Engineer: The target is an archaeal putative nucleic acid-binding protein containing a PIN domain.

Target sequence: MSTRSVYLDSSAILKRYLNENGSDLVKKAFRDAYRGEVKLAFSFWNIGEVIGIFDKKLRRGQLTEEEFNFLKRGFLAEVKRFTRLGVLEVVPVHSLLLADAWELIERYHIYQADALQIVSAKYVKADAFYTADKRLHEVALKEGLNSILVGVRE

Starting minibinder: SIEELAKKIEEKVARAAEIVFDLIEDLKDPEVRKAFQKELQEIKDGYKKEAEAARKAGDEEGLKAVHKKYIKKLSSLQDKVLDHPSAQ

Co-folded model of the target and the binder:
Amino acid sequence: MSTRSVYLDSSAILKRYLNENGSDLVKKAFRDAYRGEVKLAFSFWNIGEVIGIFDKKLRRGQLTEEEFNFLKRGFLAEVKRFTRLGVLEVVPVHSLLLADAWELIERYHIYQADALQIVSAKYVKADAFYTADKRLHEVALKEGLNSILVGVRE
Amino acid sequence: SIEELAKKIEEKVARAAEIVFDLIEDLKDPEVRKAFQKELQEIKDGYKKEAEAARKAGDEEGLKAVHKKYIKKLSSLQDKVLDHPSAQ
Repeated sequence: MSTRSVYLDSSAILKRYLNENGSDLVKKAFRDAYRGEVKLAFSFWNIGEVIGIFDKKLRRGQLTEEEFNFLKRGFLAEVKRFTRLGVLEVVPVHSLLLADAWELIERYHIYQADALQIVSAKYVKADAFYTADKRLHEVALKEGLNSILVGVRE
Repeated sequence: SIEELAKKIEEKVARAAEIVFDLIEDLKDPEVRKAFQKELQEIKDGYKKEAEAARKAGDEEGLKAVHKKYIKKLSSLQDKVLDHPSAQ
């Protein structure tokens, strides 16, 4: 019986670092990974997206330069550490995954980056799919993923 | 209001401190972990003292300065932990 796996899109990853409502479930997934109880996964594409969101918040004055540097270094350090510990799989962006994503773009009228999340989660056979994006959550459910909507406060 | 600002800053500093704590807990050498845990606790105690003083004085600019100061201290500790041979 293999260790339970959780795939996170960028919106879910961001919940860990930006102290937003609904971050507790994501924080628990990271803590469980440190304890070897869960394996995490996300796309190599997501690394750039997370850094890009930190940069956008800096440019909009929502983060100070000090906070931006702290968040970026902390995120990259955790990716490195989790990979070294064998508790994170960073899914490569290769042509077969992108080609599989094209059908989802046509069927659901979603961006390629969102379709990539779904096909990457299928590639690693994730037991759960965490996202804060309601539209992506709905598509993931239709695609047979165990999608869990994280971090949306009403 | 200054109470809303104080709460927001406290949450940000606490989150940063938790991230550093998690990095420290991954270190293999228990004596290195203990030394970094002590340094982290000193930073947290200093923040609490200075933030409380600024809040009681109604000093919004002082509270922002305390935030900048302590995020920078946490960043420096994070760098030490990341660069320590035990972390590599």

Analyst: All structures and binding outcomes here are computational estimates, and none has been measured.

Engineer: Label the binder mutant with glutamate 11 to alanine and isoleucine 19 to leucine as a gain, a loss or neutral for binding.

Analyst: A predicted gain, so it becomes the working design. Leu19 keeps isoleucine's contacts with target Tyr17 and Phe70 and also reaches Arg16. Ala11 grazes target Asn19, whereas glutamate had no stable partner. Leucine's shape may fit better, but the substitutions come together, so neither can take the credit.

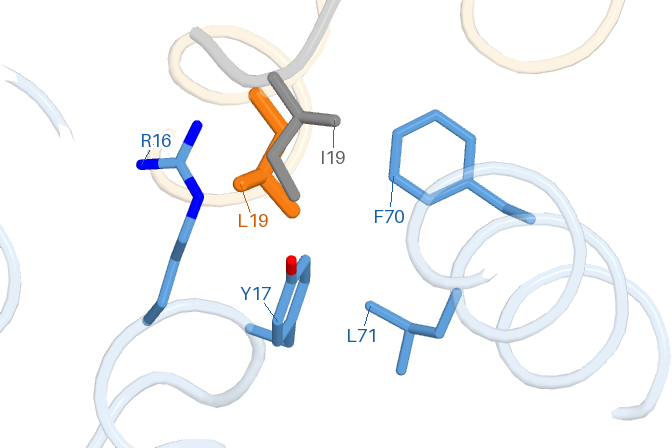
Isoleucine 19 to leucine, with the old side chain gray, the new one orange, and target Arg16, Tyr17, Phe70 and Leu71 blue. These views use one predicted model apiece and draw its polar contacts as dashes; only those that persist from model to model count as bonds in the text.

Engineer: If we introduce leucine 82 to phenylalanine, should we expect the binder to improve?

Analyst: No, expect no meaningful change. In the binder's third helix, leucine rests against target Arg73 and Ala77, while the ring meets Ala77, Glu78 and Arg81. Binder Lys68 and Lys72 engage target Glu66, but binder Gln78 loses its hydrogen bond to the backbone of target Phe70. These changes may cancel, and the substitution is not kept.

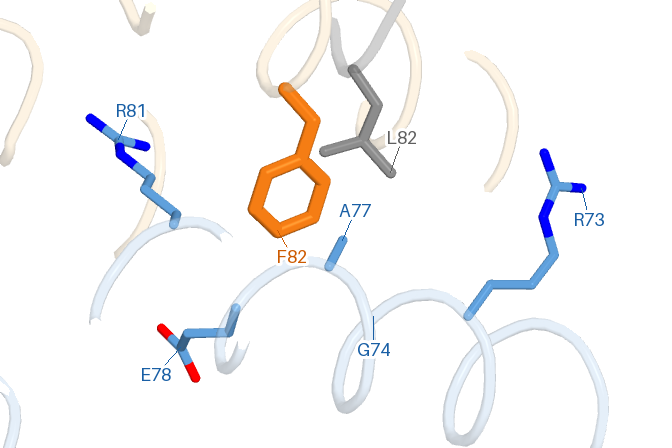
Leucine 82 to phenylalanine, beside target Arg73, Ala77, Glu78 and Arg81.

Engineer: How does binding shift, if at all, with alanine 11 to serine?

Analyst: It doesn't shift in the prediction. Serine's hydroxyl makes a hydrogen bond to Asn19 in a target loop, which may only repay the cost of giving up bonds to water. Ala11 stays.

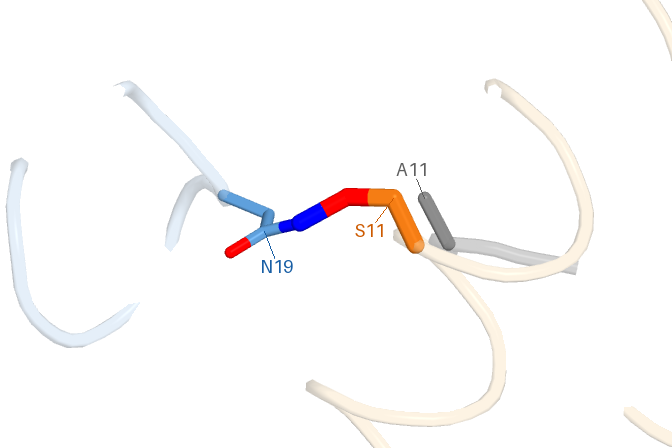
Alanine 11 to serine, near target Asn19.

Engineer: Would ordering lysine 68 to histidine give me a better binder than I have now?

Analyst: No, an equivalent one is predicted. This third-helix lysine has no lasting target contact in the working design, and histidine only brushes target Thr64. Little is exchanged, and Lys68 remains.

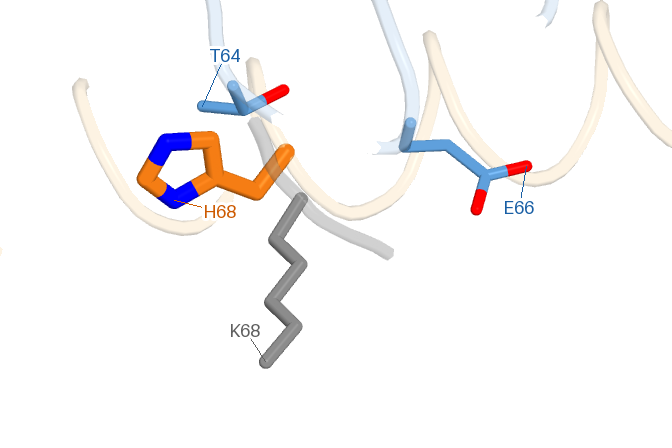
Lysine 68 to histidine, near target Thr64 and Glu66.

Engineer: Does the glutamate 18 to aspartate mutant bind less well than the working design?

Analyst: No, about as well, as modelled. The shorter acid gives up a salt bridge to target Lys27 and scarcely reaches it, which suggests that this charge pair contributes little. Glu18 is retained.

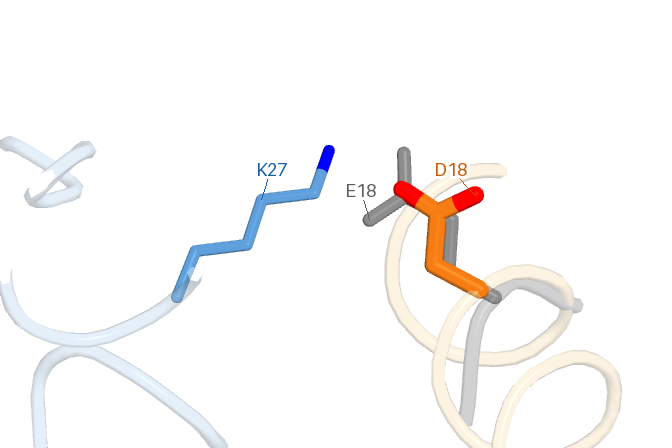
Glutamate 18 to aspartate, beside target Lys27.

Engineer: Is lysine 12 to phenylalanine deleterious to binding?

Analyst: No, it is predicted to be advantageous, and it joins the working design. This first-helix position trades a salt bridge with target Glu67 for packing against Glu67, Phe70 and Leu71. Covering that largely nonpolar patch with a ring plausibly outweighs the bridge, even though binder Leu19 loses its contact with target Phe70 and binder Gln78 loses its hydrogen bond there.

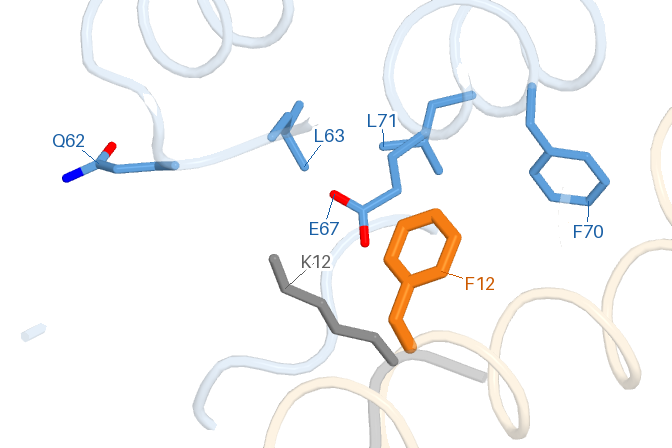
Lysine 12 to phenylalanine, among target Leu63, Glu67, Phe70 and Leu71.

Engineer: Is leucine 23 to alanine a gain, a loss or neutral?

Analyst: A computed gain, and it is carried forward. Leucine lies against target Arg81, whereas alanine only skims Tyr34 and Arg81. Lighter contact doesn't itself explain the gain, though a small side chain may leave the arginine more room.

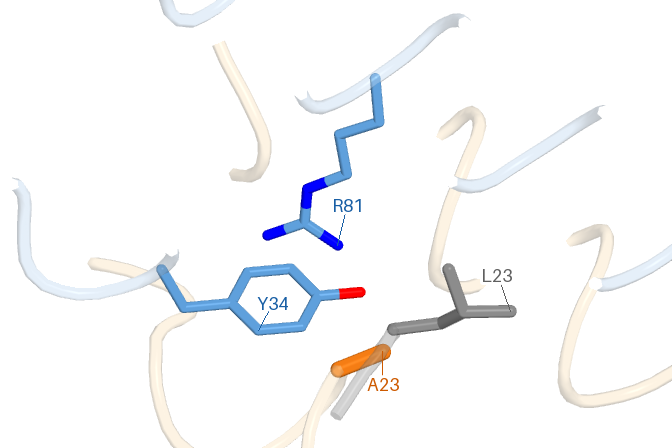
Leucine 23 to alanine, facing target Tyr34 and Arg81.

Engineer: Should we expect improvement from phenylalanine 12 to methionine together with leucine 82 to glutamate?

Analyst: No, expect a large decline. Met12 holds on to target Glu67 but lets go of Phe70 and Leu71. Glu82 forms a salt bridge with target Arg81 and still touches Ala77, but loses Glu78, an acid that binder Asp22 now approaches. Lost nonpolar contact and charge repulsion could both matter, and this pair doesn't separate their effects. Neither substitution is kept.

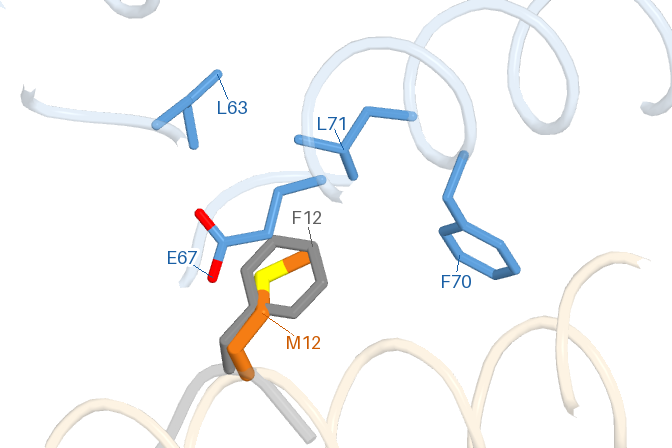
Phenylalanine 12 to methionine, with target Leu63, Glu67, Phe70 and Leu71.

Engineer: Can you tell me whether binding shifts with leucine 74 to proline?

Analyst: It shifts sharply downward in the prediction, so Leu74 stays. Both residues make only glancing contact with target Phe70, so the likelier cause is the fold. Proline lacks the backbone hydrogen that a helix needs and could distort the binder's third helix.

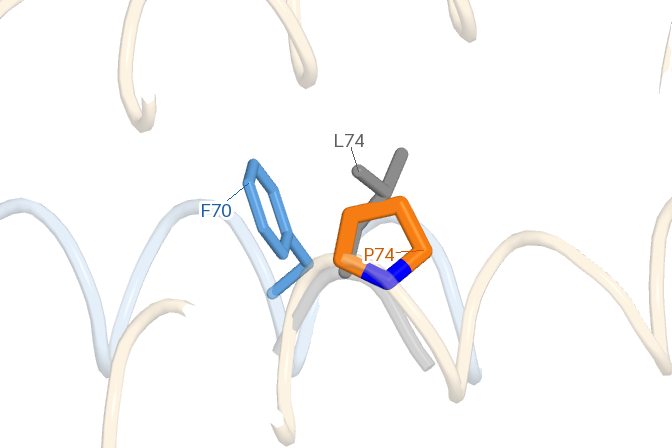
Leucine 74 to proline, near target Phe70.

Engineer: Would I get a better binder by ordering alanine 11 to asparagine?

Analyst: No, expect an equivalent binder. Asparagine touches target Asn19 as lightly as alanine does. With serine also neutral, this position seems tolerant, and it remains alanine.

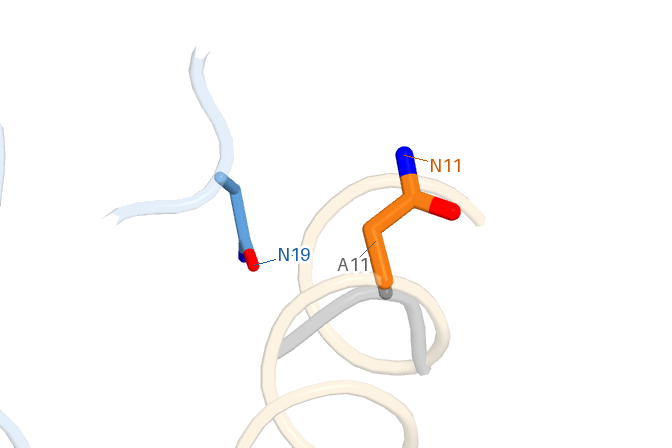
Alanine 11 to asparagine, beside target Asn19.

Engineer: Does phenylalanine 12 to isoleucine bind less well than the working design?

Analyst: Yes, far less well by prediction, and it is dropped. Ile12 meets target Thr64 and Glu67 but misses Phe70 and Leu71. The binder shifts on the target, and although its Arg15 gains a salt bridge to target Glu67, its Asp22 loses one to target Arg16. Being hydrophobic is apparently not enough without the ring's reach and flat shape.

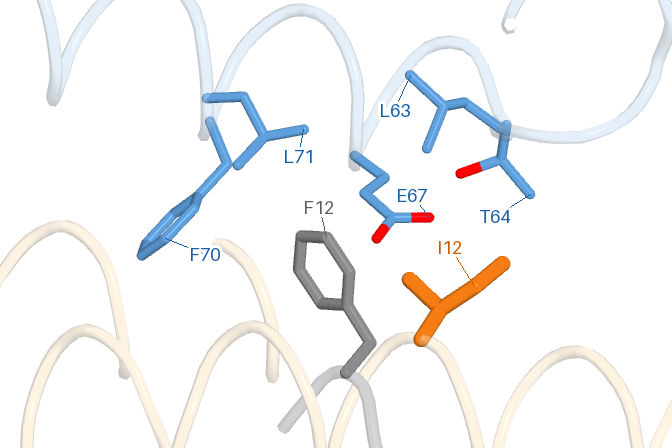
Phenylalanine 12 to isoleucine, with target Thr64, Glu67, Phe70 and Leu71.

Engineer: Is glutamine 78 to leucine deleterious?

Analyst: Yes, it is modelled as deleterious, so Gln78 stays. Both side chains lie against target Phe70, and binder Asp79 even gains contact with target Arg73, so the contacts don't explain the decline. A polar amide may be better suited to the nearby target backbone.

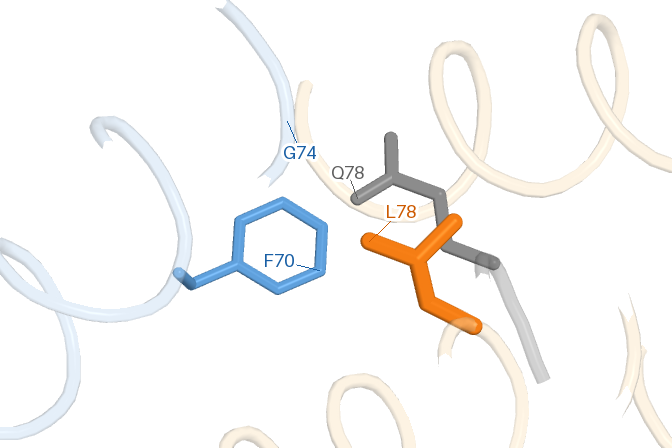
Glutamine 78 to leucine, beside target Phe70 and Gly74.

Engineer: How would you label aspartate 26 to isoleucine: gain, loss or neutral?

Analyst: Neutral, as computed. Isoleucine keeps the contact with target Tyr34 and also packs against Arg81 and Leu85. That added surface may merely offset removing an acid near the arginine. The working design is unchanged.

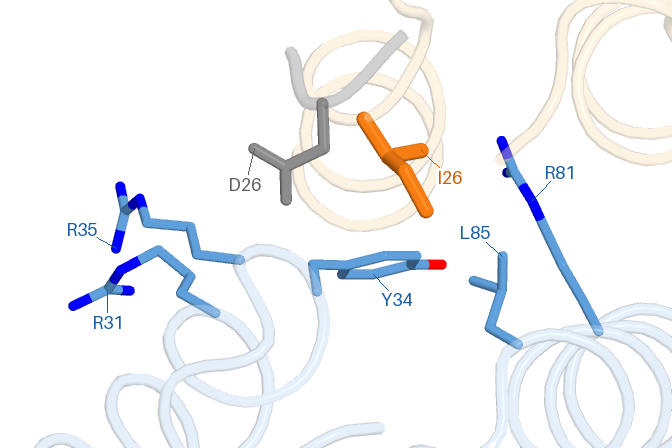
Aspartate 26 to isoleucine, with target Tyr34, Arg81 and Leu85.

Engineer: If we introduce phenylalanine 12 to asparagine, should the binder improve?

Analyst: No, expect a steep decline. Asn12 hydrogen-bonds to target Glu67 but no longer reaches Phe70 or Leu71. New polar links from binder Lys8 and Arg15 apparently cannot replace that packing, which methionine and isoleucine also lose. Phe12 is retained.

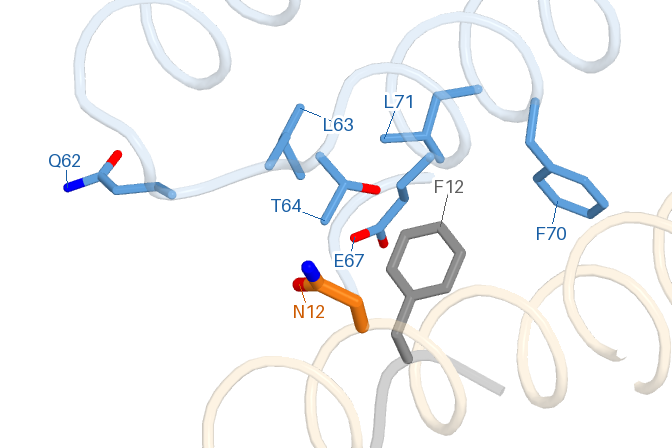
Phenylalanine 12 to asparagine, among target Leu63, Glu67, Phe70 and Leu71.

Engineer: Which way does binding move, if at all, with leucine 19 to glycine?

Analyst: Predicted binding moves far downward. With no side chain, the position loses target Arg16 and Tyr17, and binder Asp22 loses its salt bridge to that arginine. Glycine's flexibility may also loosen the first helix. Leu19 stays.

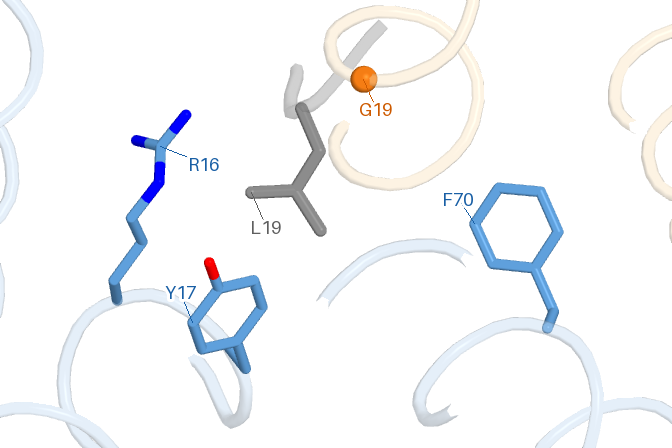
Leucine 19 to glycine, facing target Arg16, Tyr17 and Phe70.

Engineer: Would ordering leucine 82 to phenylalanine on the present working design give me a better binder?

Analyst: Yes, a better binder is predicted, and Phe82 is adopted. Here both residues contact target Ala77, Glu78 and Arg81, so the differences lie elsewhere. Binder Lys72 meets target Glu66, binder Leu74 settles against target Phe70, and binder Gln78 regains its hydrogen bond to that residue's backbone. In the earlier, neutral mutant the same substitution loses this bond, so its value seems to depend on how the surrounding design seats the helix.

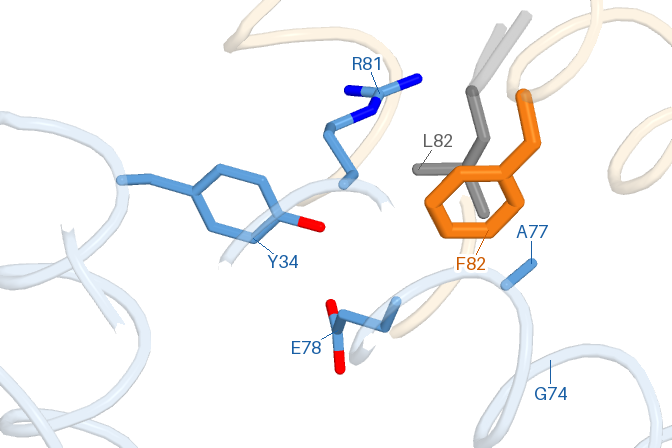
Leucine 82 to phenylalanine, with target Tyr34, Ala77, Glu78 and Arg81.

Engineer: Does the mutant with aspartate 22 to glutamate and aspartate 26 to alanine bind less well?

Analyst: No, it is predicted to bind better, and both are kept. Glu22 preserves the salt bridge to target Arg16 but leaves Tyr34, while Ala26 still touches target Tyr34 but gives up a bridge to Arg81. Binder Glu18 also loses its bridge to target Lys27. These losses don't explain a gain. Both new residues favor a helix more than aspartate does, which may help, but neither is tested alone.

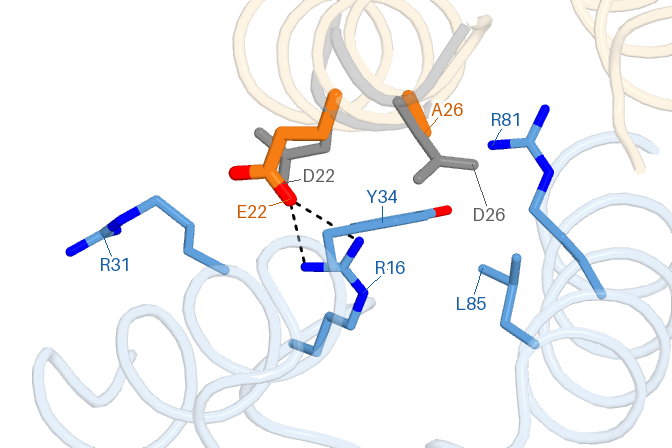
Aspartate 22 to glutamate and aspartate 26 to alanine, with target Arg16, Tyr34 and Arg81.

Engineer: Which design is best overall?

Analyst: That last mutant, which is predicted to bind far better than the start. It carries Ala11, Phe12, Leu19, Glu22, Ala23, Ala26 and Phe82.

Final sequence: SIEELAKKIEAFVARAAELVFEAIEALKDPEVRKAFQKELQEIKDGYKKEAEAARKAGDEEGLKAVHKKYIKKLSSLQDKVFDHPSAQ

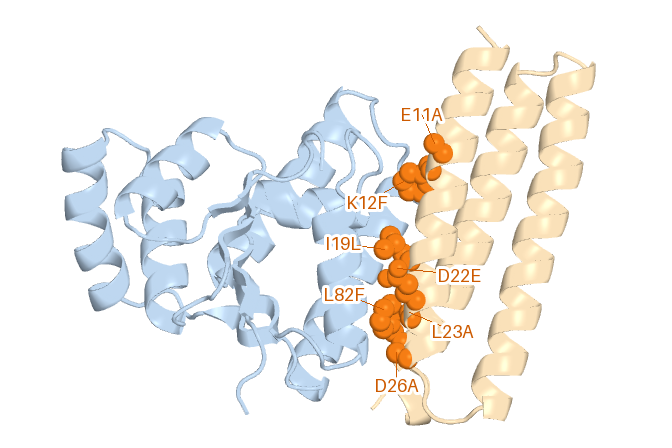
The whole final complex, with the target pale blue, the binder pale orange and the side chains that differ from the start as orange spheres.

Engineer: What does this target want from a binder?

Analyst: The predictions favor nonpolar cover for target Phe70, Leu71 and Tyr17. The binder's first helix supplies it through an aromatic ring at 12 and leucine at 19, with Ala16 and Val20 alongside. Farther along, they favor a small residue at 23 and the pairing of Ala26 with Glu22, whose acid faces target Arg16.

On the third helix, they favor glutamine at 78, bonded to the backbone of target Phe70, and, in this setting, phenylalanine at 82 against target Ala77, Glu78 and Arg81. Binder Lys68 and Asp79 add salt bridges to target Glu66 and Arg73, though position 68, like 11 and 18, tolerates the alternatives tried.

The predictions argue against replacing the ring at 12, or placing glycine at 19, proline at 74 or leucine at 78. An added hydrogen bond or salt bridge is not by itself a sign of better predicted binding.